The target was nucleoside 2-deoxyribosyltransferase from Hyphomicrobiales.

Target sequence: MSLKLYLAGPEVFLADAREVLDAKAAMTRAYGFEPICPGDISIEPAPTLHAFGLKISAVDEDMMNRADGVIANLTPFRGIAADPGTAFELGYMCAQGKLVAAYTNITDNHYARTAGFYQGKVTLGPDQRKRGPDGLSLEDFDMIENLMLHGGVERRGGPIFTHQAQADQLYSDLTAFELCLKALSAKLPTVV

Starting minibinder: MDADRYSDDEFRRYLYYIAALYYRVARESKNPERKKRGRRYARYFSKTADSLTPSTRAEALSLAESLYDSASSDGDDDGSGFVTRDDFLRFRR

Modelled complex:
Amino acid sequence: MSLKLYLAGPEVFLADAREVLDAKAAMTRAYGFEPICPGDISIEPAPTLHAFGLKISAVDEDMMNRADGVIANLTPFRGIAADPGTAFELGYMCAQGKLVAAYTNITDNHYARTAGFYQGKVTLGPDQRKRGPDGLSLEDFDMIENLMLHGGVERRGGPIFTHQAQADQLYSDLTAFELCLKALSAKLPTVV
Amino acid sequence: MDADRYSDDEFRRYLYYIAALYYRVARESKNPERKKRGRRYARYFSKTADSLTPSTRAEALSLAESLYDSASSDGDDDGSGFVTRDDFLRFRR
Repeated sequence: MSLKLYLAGPEVFLADAREVLDAKAAMTRAYGFEPICPGDISIEPAPTLHAFGLKISAVDEDMMNRADGVIANLTPFRGIAADPGTAFELGYMCAQGKLVAAYTNITDNHYARTAGFYQGKVTLGPDQRKRGPDGLSLEDFDMIENLMLHGGVERRGGPIFTHQAQADQLYSDLTAFELCLKALSAKLPTVV
Repeated sequence: MDADRYSDDEFRRYLYYIAALYYRVARESKNPERKKRGRRYARYFSKTADSLTPSTRAEALSLAESLYDSASSDGDDDGSGFVTRDDFLRFRR
């Protein structure tokens, strides 16, 4: 039986989400894995939008429970940080001791993106911490994302890849995603 | 490529790989007709891989070979919006 990989990322929010997820699924199968994609299971309506959201949350957790690992698209979404749903899913899989991998479609590291948010207006405070004009400190650990996400993957031996996607393919570029699949595939025992 | 000698499982993965190549055409091409053709090929190869039979295997192999034969070996594209012969060959490295 092929290992099952949960494909976490902000792609579900795209106008062409179905096509992008189908492309990810095809590539996942090409590398000998079985994809589990958010949105693959049809969810019956609920009496309220709130109740419907709870159903989606439960279905997605059930999908992760059935998966053997996760590939997390940590490309910044609606700001400088990864999609919070994706971050939760990565943490969920880390806690379960499953296979983890992550990628991002932007080469600027976490510090560079945070400094870019401040338009470079970063100063060294008296406490030796770098801060924006609002007084908030910046993490500068040479990581692609918040240290809990990057460290969660790396500390467990998972692959992490970066790629600079073209602006119109920021979430849909699959170059780094494929590198994750290659790295995970290289660790599989030979199938008889 | 010795795709005609692949096991059914390996041939299925080869079809999914070809589907991924043509999904890339759909993402990257700036030509609307090429994007549409890319989607059509990607869906065909993926769907055929989902439910492989001896006759659909023969049909898919024939189409894959035809696409390989018509693919440019010129290298006139950096992979943006086109599938090259080298792309097909990379399946087995």

All structures and binding outcomes described here came from computation, not from experiment.

In round 1, E28→P in the binder's first helix gave a poorer predicted binder. E28 had rested against the target's loop residue Q169, which proline only grazed. The neighbouring R27 gained a salt bridge to target D16 but lost its hydrogen bond to the backbone of target S172 and its contact with target L174. Proline lacks a backbone NH and may have disturbed this end of the helix.

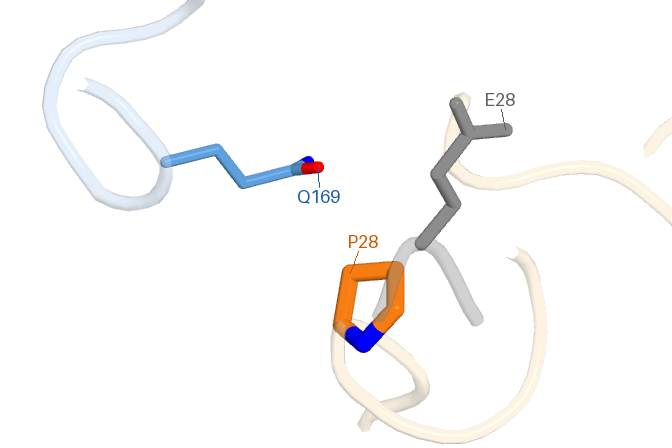
E28→P beside target Q169, with the old side chain in gray, the new one in orange and target residues in blue. In every panel, a dashed line is a polar contact in that particular model; only those that persist from model to model count as bonds in the text.

Round 2 combined Y16→Q, R39→F and R93→Q, and the modelled interface deteriorated sharply, leaving no reliable pose. Y16, on the first helix, had lain across target A26, R29 and A30, while R39, on the second, had formed a salt bridge with target E19. Loop residue R93 had no stable contact. Losing the ring or the charge could have mattered, but their effects were not separated.

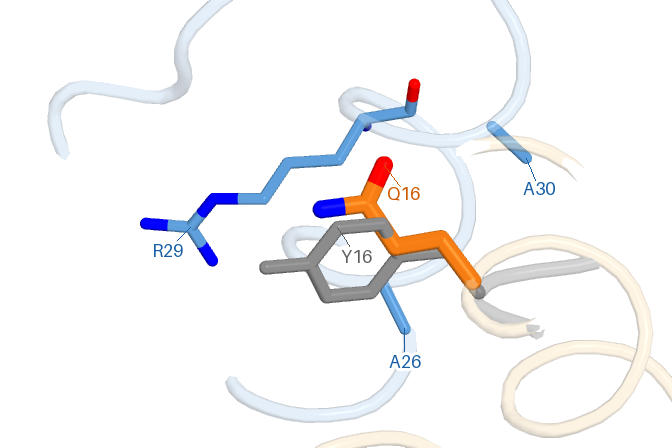
Y16→Q with target A26, R29 and A30, the variant superposed on the earlier pose.

Round 3 tested R39→K alone and produced a much poorer predicted binder. Lysine kept the salt bridge to target E19, but neither it nor binder Y23 packed against that residue any longer. Positive charge was evidently insufficient, and arginine's longer reach and flat guanidinium group may have suited the site better.

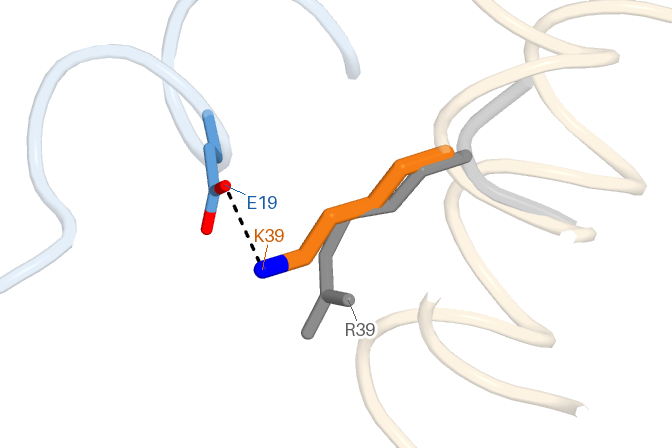
R39→K beside target E19.

With R27→E in round 4, the modelled interface deteriorated greatly. Arginine had donated a hydrogen bond to the backbone of target S172 and leaned on L174. Glutamate made its own hydrogen bond to S172 and touched target V20, but left L174 and sat close to the negatively charged target D16. Repulsion plausibly contributed, as did the loss of binder Y16's contact with target A26 and binder Y23's with target E19.

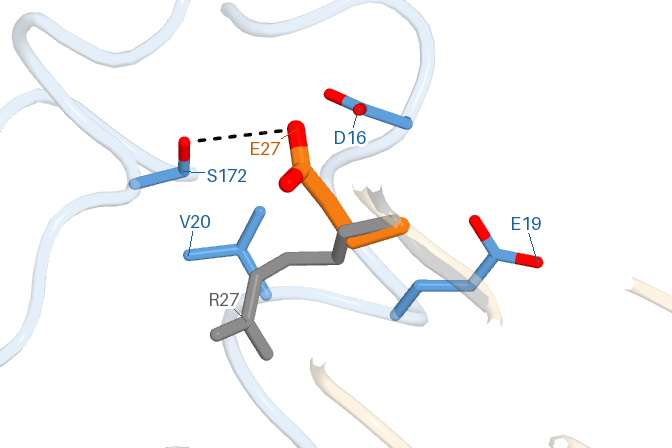
R27→E with target D16, E19, V20 and S172, the old binder superposed on the new pose.

Y16→W, A20→L and R39→K together made a far poorer predicted binder in round 5. No dependable pose emerged. Binder A20 had sat against target M27, where leucine might have been too bulky, and tryptophan enlarged the ring at position 16. However, R39→K had been costly by itself, so neither could be blamed with confidence.

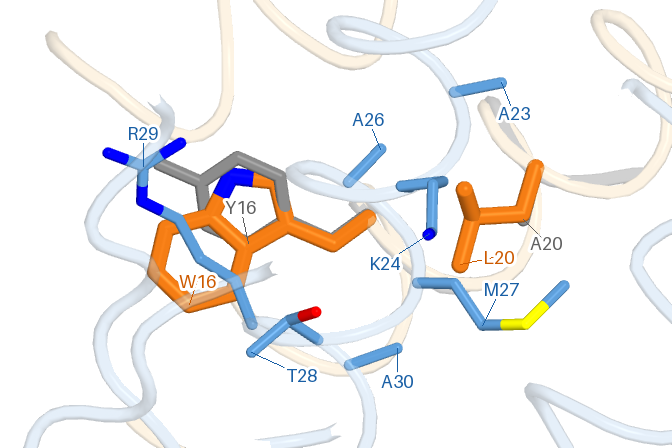
Y16→W and A20→L with target A23, K24 and A26 through A30, the variant superposed on the earlier pose.

Round 6 introduced A26→I, E28→I and R39→Q into the binder. The modelled interface deteriorated severely, and the binder could not be placed with certainty. The replacements put branched hydrophobic side chains where A26 had brushed target E19 and E28 had met target Q169, and removed the positive charge paired with E19. Their individual effects were unresolved.

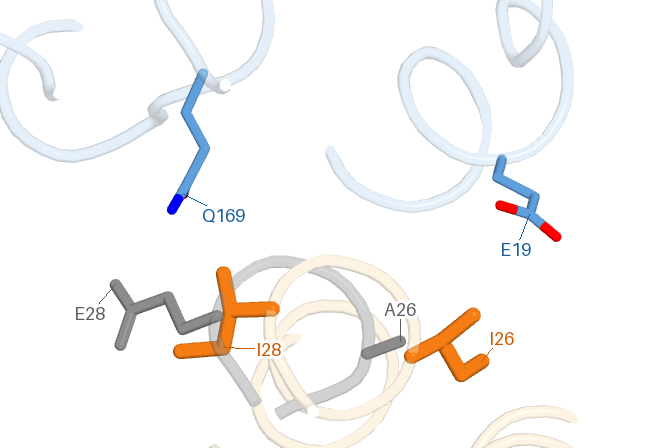
E28→I and A26→I near target E19 and Q169.

The binder replacements of round 7, Y17→R, A26→S and R27→N, yielded a much poorer predicted binder. R17 packed on target A30, S26 made no lasting contact, and N27 hydrogen-bonded with target Q169 and S172. The pose shifted, however: binder Y23 left target E19 and D22 for S172 and L174, and binder R13 came away from target A30. The new hydrogen bonds apparently did not compensate for this displacement.

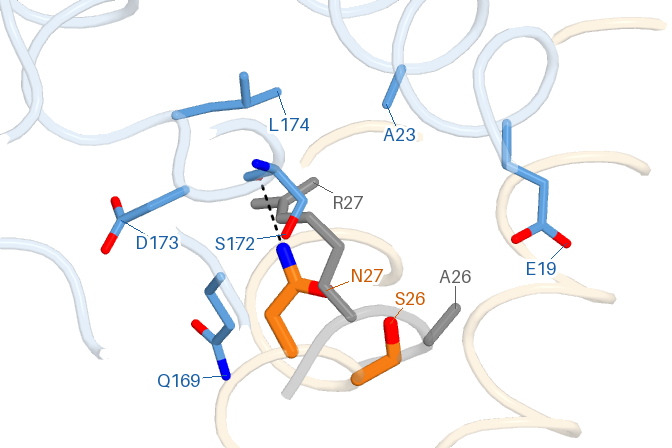
R27→N and A26→S with target E19, A23, Q169, S172, D173 and L174.

In round 8, E28→T improved the modelled interface and was carried forward as the best design so far. Threonine did not maintain glutamate's contact with target Q169, but the adjacent binder R27 gained a hydrogen bond to Q169 through its backbone. The shorter, uncharged side chain may have let the helix settle against the target loop.

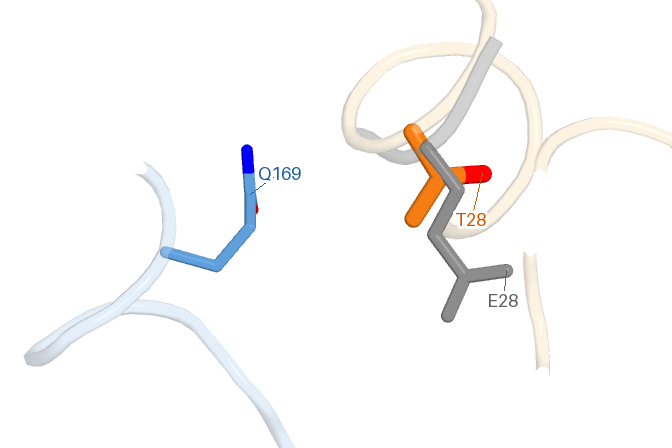
E28→T beside target Q169.

Round 9 applied R39→K to the design containing T28, and the result was a poorer predicted binder. This time lysine retained both the salt bridge and the packing with target E19, which may explain why the penalty was smaller than in round 3. Binder Y23 again lost E19, suggesting that arginine helped hold the tyrosine there.

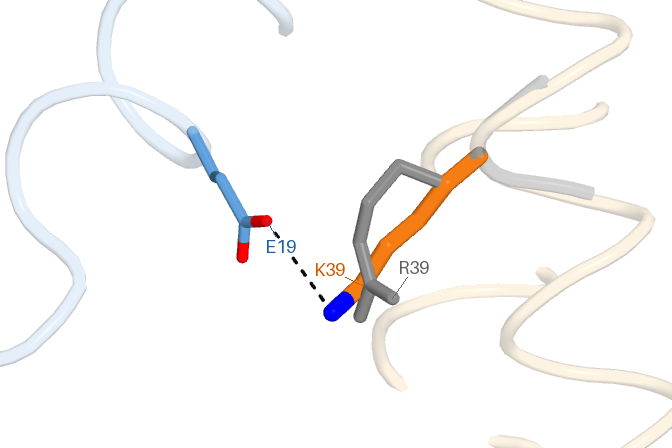
R39→K in the T28 design, with target E19.

The modelled interface deteriorated markedly in round 10, after R27→I, K30→Q and R39→M. Isoleucine lay against target E19 and V20, giving up the hydrogen bonds to Q169 and S172 and the contact with L174. Methionine could not form a salt bridge and scarcely reached E19, while binder loop position 30 remained at the fringe of target D168. Hydrophobic side chains seemed poor substitutes for the arginines, although neither replacement was tested alone.

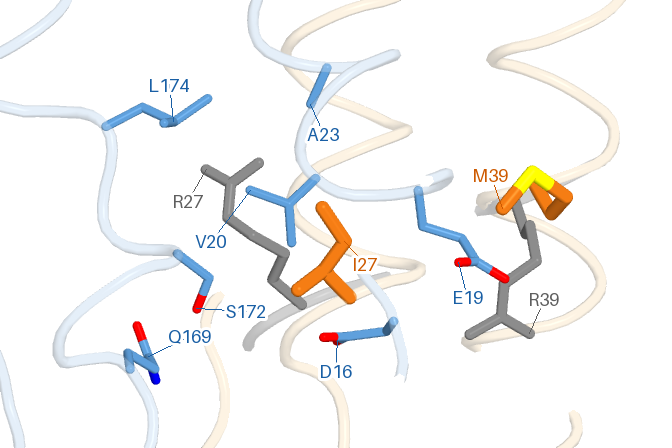
R27→I and R39→M with target D16, E19, V20, A23, Q169, S172 and L174.

Round 11 brought together R13→V, Y16→W and Y23→R, giving a far poorer predicted binder without a credible pose. Binder R13 had covered target A30 and G32, Y16 had covered A26, R29 and A30, and Y23 had spanned E19, D22, A23 and A26. The replacements thus reshaped much of the first helix's binding face at once, and no single cause could be assigned.

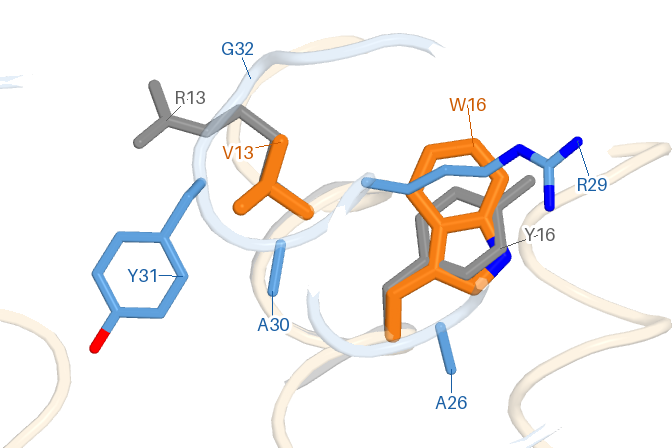
Y16→W and R13→V with target A26, R29, A30, Y31 and G32, the variant superposed on the earlier pose.

After Y16→L, Y23→F and K30→R in round 12, the modelled interface deteriorated drastically. No trustworthy placement remained. Leucine removed the flat ring over target A26, R29 and A30, and phenylalanine removed the hydroxyl from a ring lying beside target E19 and D22. Either might have mattered more than the change at the peripheral binder K30, but this was not isolated.

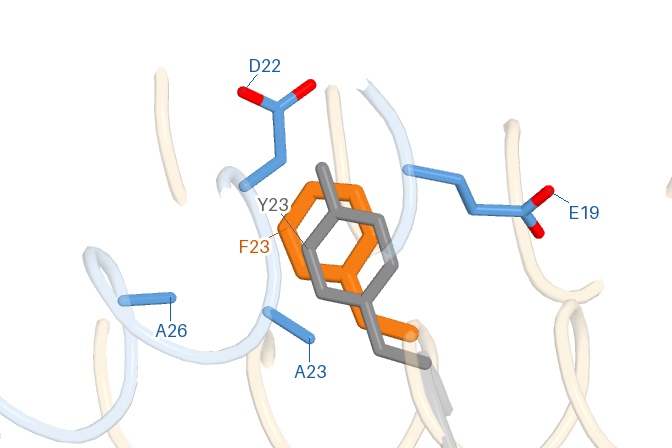
Y23→F with target E19, D22, A23 and A26.

Round 13 combined Y17→F, F91→L and R93→F and gave a better predicted binder; all were kept in the new best design so far. Binder Y17 and loop residue F91 had only skimmed target A30. F17 now packed on target A30 and Y31, and L91 on Y31, while F93 stayed out of steady contact. Binder R13 also reached Y31 and binder R90 formed a salt bridge with target E178, although binder Y23 lost target A26. Hydrophobic packing around Y31 was a plausible source of the gain, but no replacement could be credited individually.

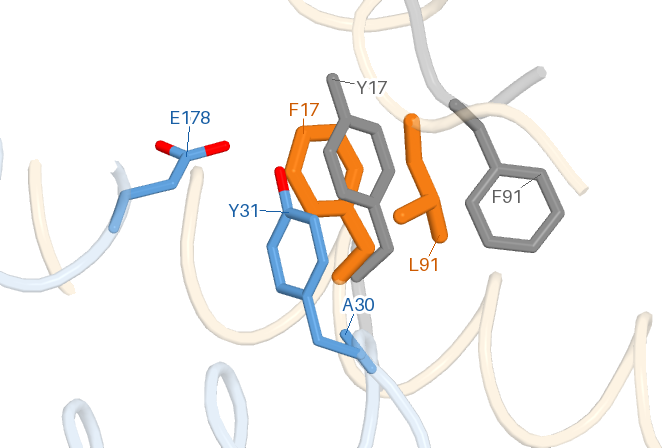
Y17→F and F91→L with target A30, Y31 and E178.

R13→W, A20→L and R27→S, tried in round 14, made the modelled interface deteriorate steeply. The pose became uncertain. Binder R13 had hydrogen-bonded to the backbone of target A30, A20 had fitted against target M27, and R27 had extended to target S172 and L174. Crowding at the first two positions or lost reach at the third could each have contributed.

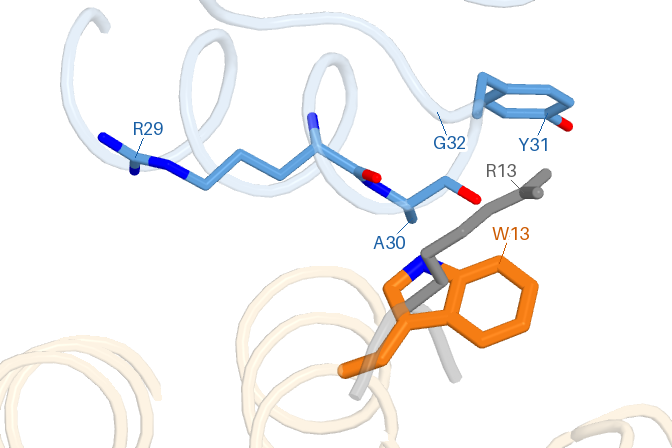
R13→W with target R29, A30, Y31 and G32.

Round 15 made the single replacement L91→Y, and the variant was a poorer predicted binder. Tyrosine packed on target A30 and hydrogen-bonded to its backbone, but abandoned leucine's contact with target Y31. Binder R13 lost Y31 as well. Covering that ring appeared to be worth more than the added hydrogen bond.

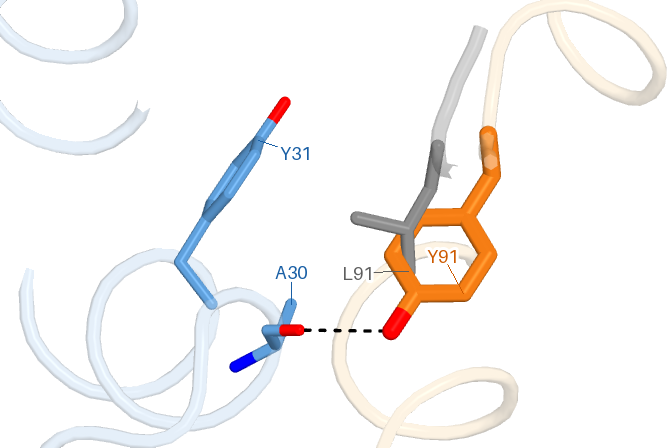
L91→Y with target A30 and Y31.

In round 16, the binder received R13→N, A26→I and R90→H, and the modelled interface deteriorated heavily. No convincing pose was found. Asparagine shortened the side chain that had covered target A30, Y31 and G32, and isoleucine added bulk near target E19. Histidine, mostly neutral, was unlikely to preserve the salt bridge from the binder's fourth helix to target E178. The contributions could not be told apart.

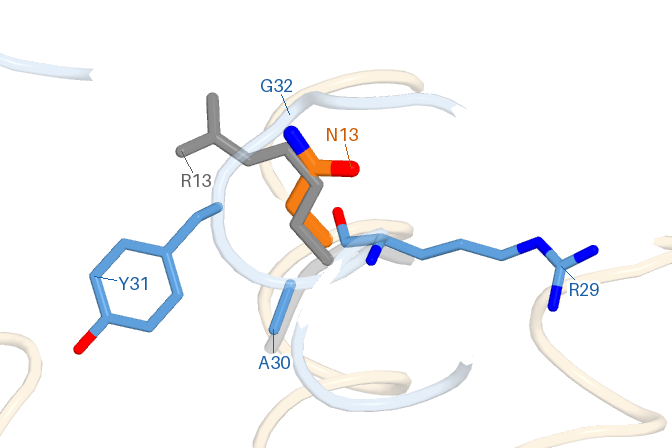
R13→N with target R29, A30, Y31 and G32.

Y16→K alone, in round 17, gave a much poorer predicted binder that no longer had a well-defined pose. Tyrosine had offered a broad ring to target A26, R29 and A30. Lysine was narrow and flexible, and would have brought a positive charge near R29. The result suggested that Y16 was an anchor, consistent with the earlier combinations that replaced it.

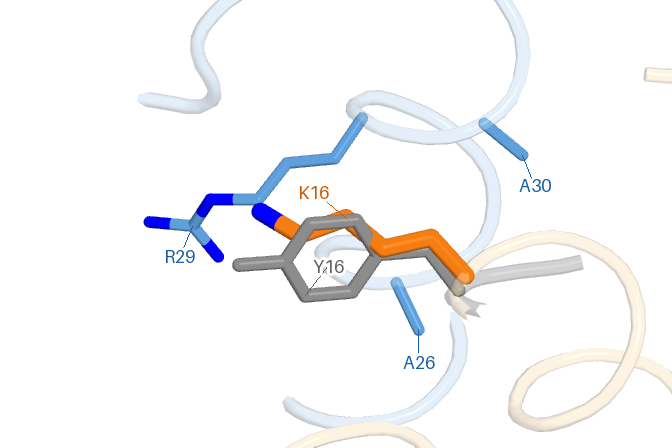
Y16→K with target A26, R29 and A30, the variant superposed on the earlier pose.

Round 18 reversed a charge with R39→E, and the modelled interface deteriorated. Glutamate made no persistent contact, so the salt bridge to target E19 disappeared. Binder Y23 also left E19, while regaining target A26. The contacts did not explain why this cost less than lysine had in round 3, although the surrounding design had changed.

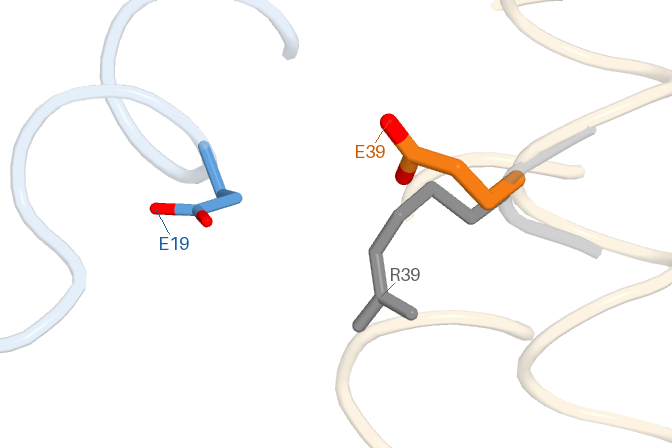
R39→E beside target E19.

The best design overall came from round 13 and carried E28→T, Y17→F, F91→L and R93→F. It was a far better predicted binder than the starting design, with a confidently modelled interface in which T28 touched target Q169.

Final sequence: MDADRYSDDEFRRYLYFIAALYYRVARTSKNPERKKRGRRYARYFSKTADSLTPSTRAEALSLAESLYDSASSDGDDDGSGFVTRDDFLRLRF

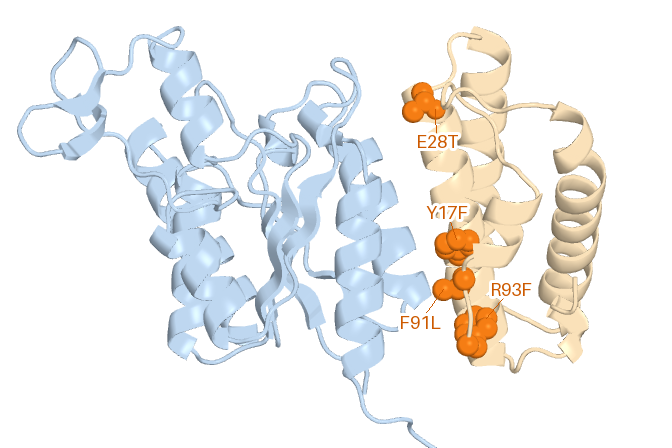
The final complex, with the target in pale blue, the binder in pale orange and side chains differing from the start as orange spheres.

For this target, the predictions favored a binder helix laid along the target helix running from E19 to Y31. Its best-supported anchor was Y16, with its ring over target A26, R29 and A30. The preferred design also kept a small A20 against target M27 and Y23 beside target E19, D22 and A23, and surrounded target A30 and Y31 with R13 and the hydrophobic F17 and L91; apart from L91, these were varied only in combinations. Polar contacts flanked this packing: R27 at the backbone of target S172, with the short, neutral T28 beside it, R39 at target E19, and R90 at target E178. The predictions disfavored lysine at binder position 16, glutamate at 27, proline at 28, lysine or glutamate at 39, and tyrosine at 91, where a new hydrogen bond came at the expense of packing on target Y31.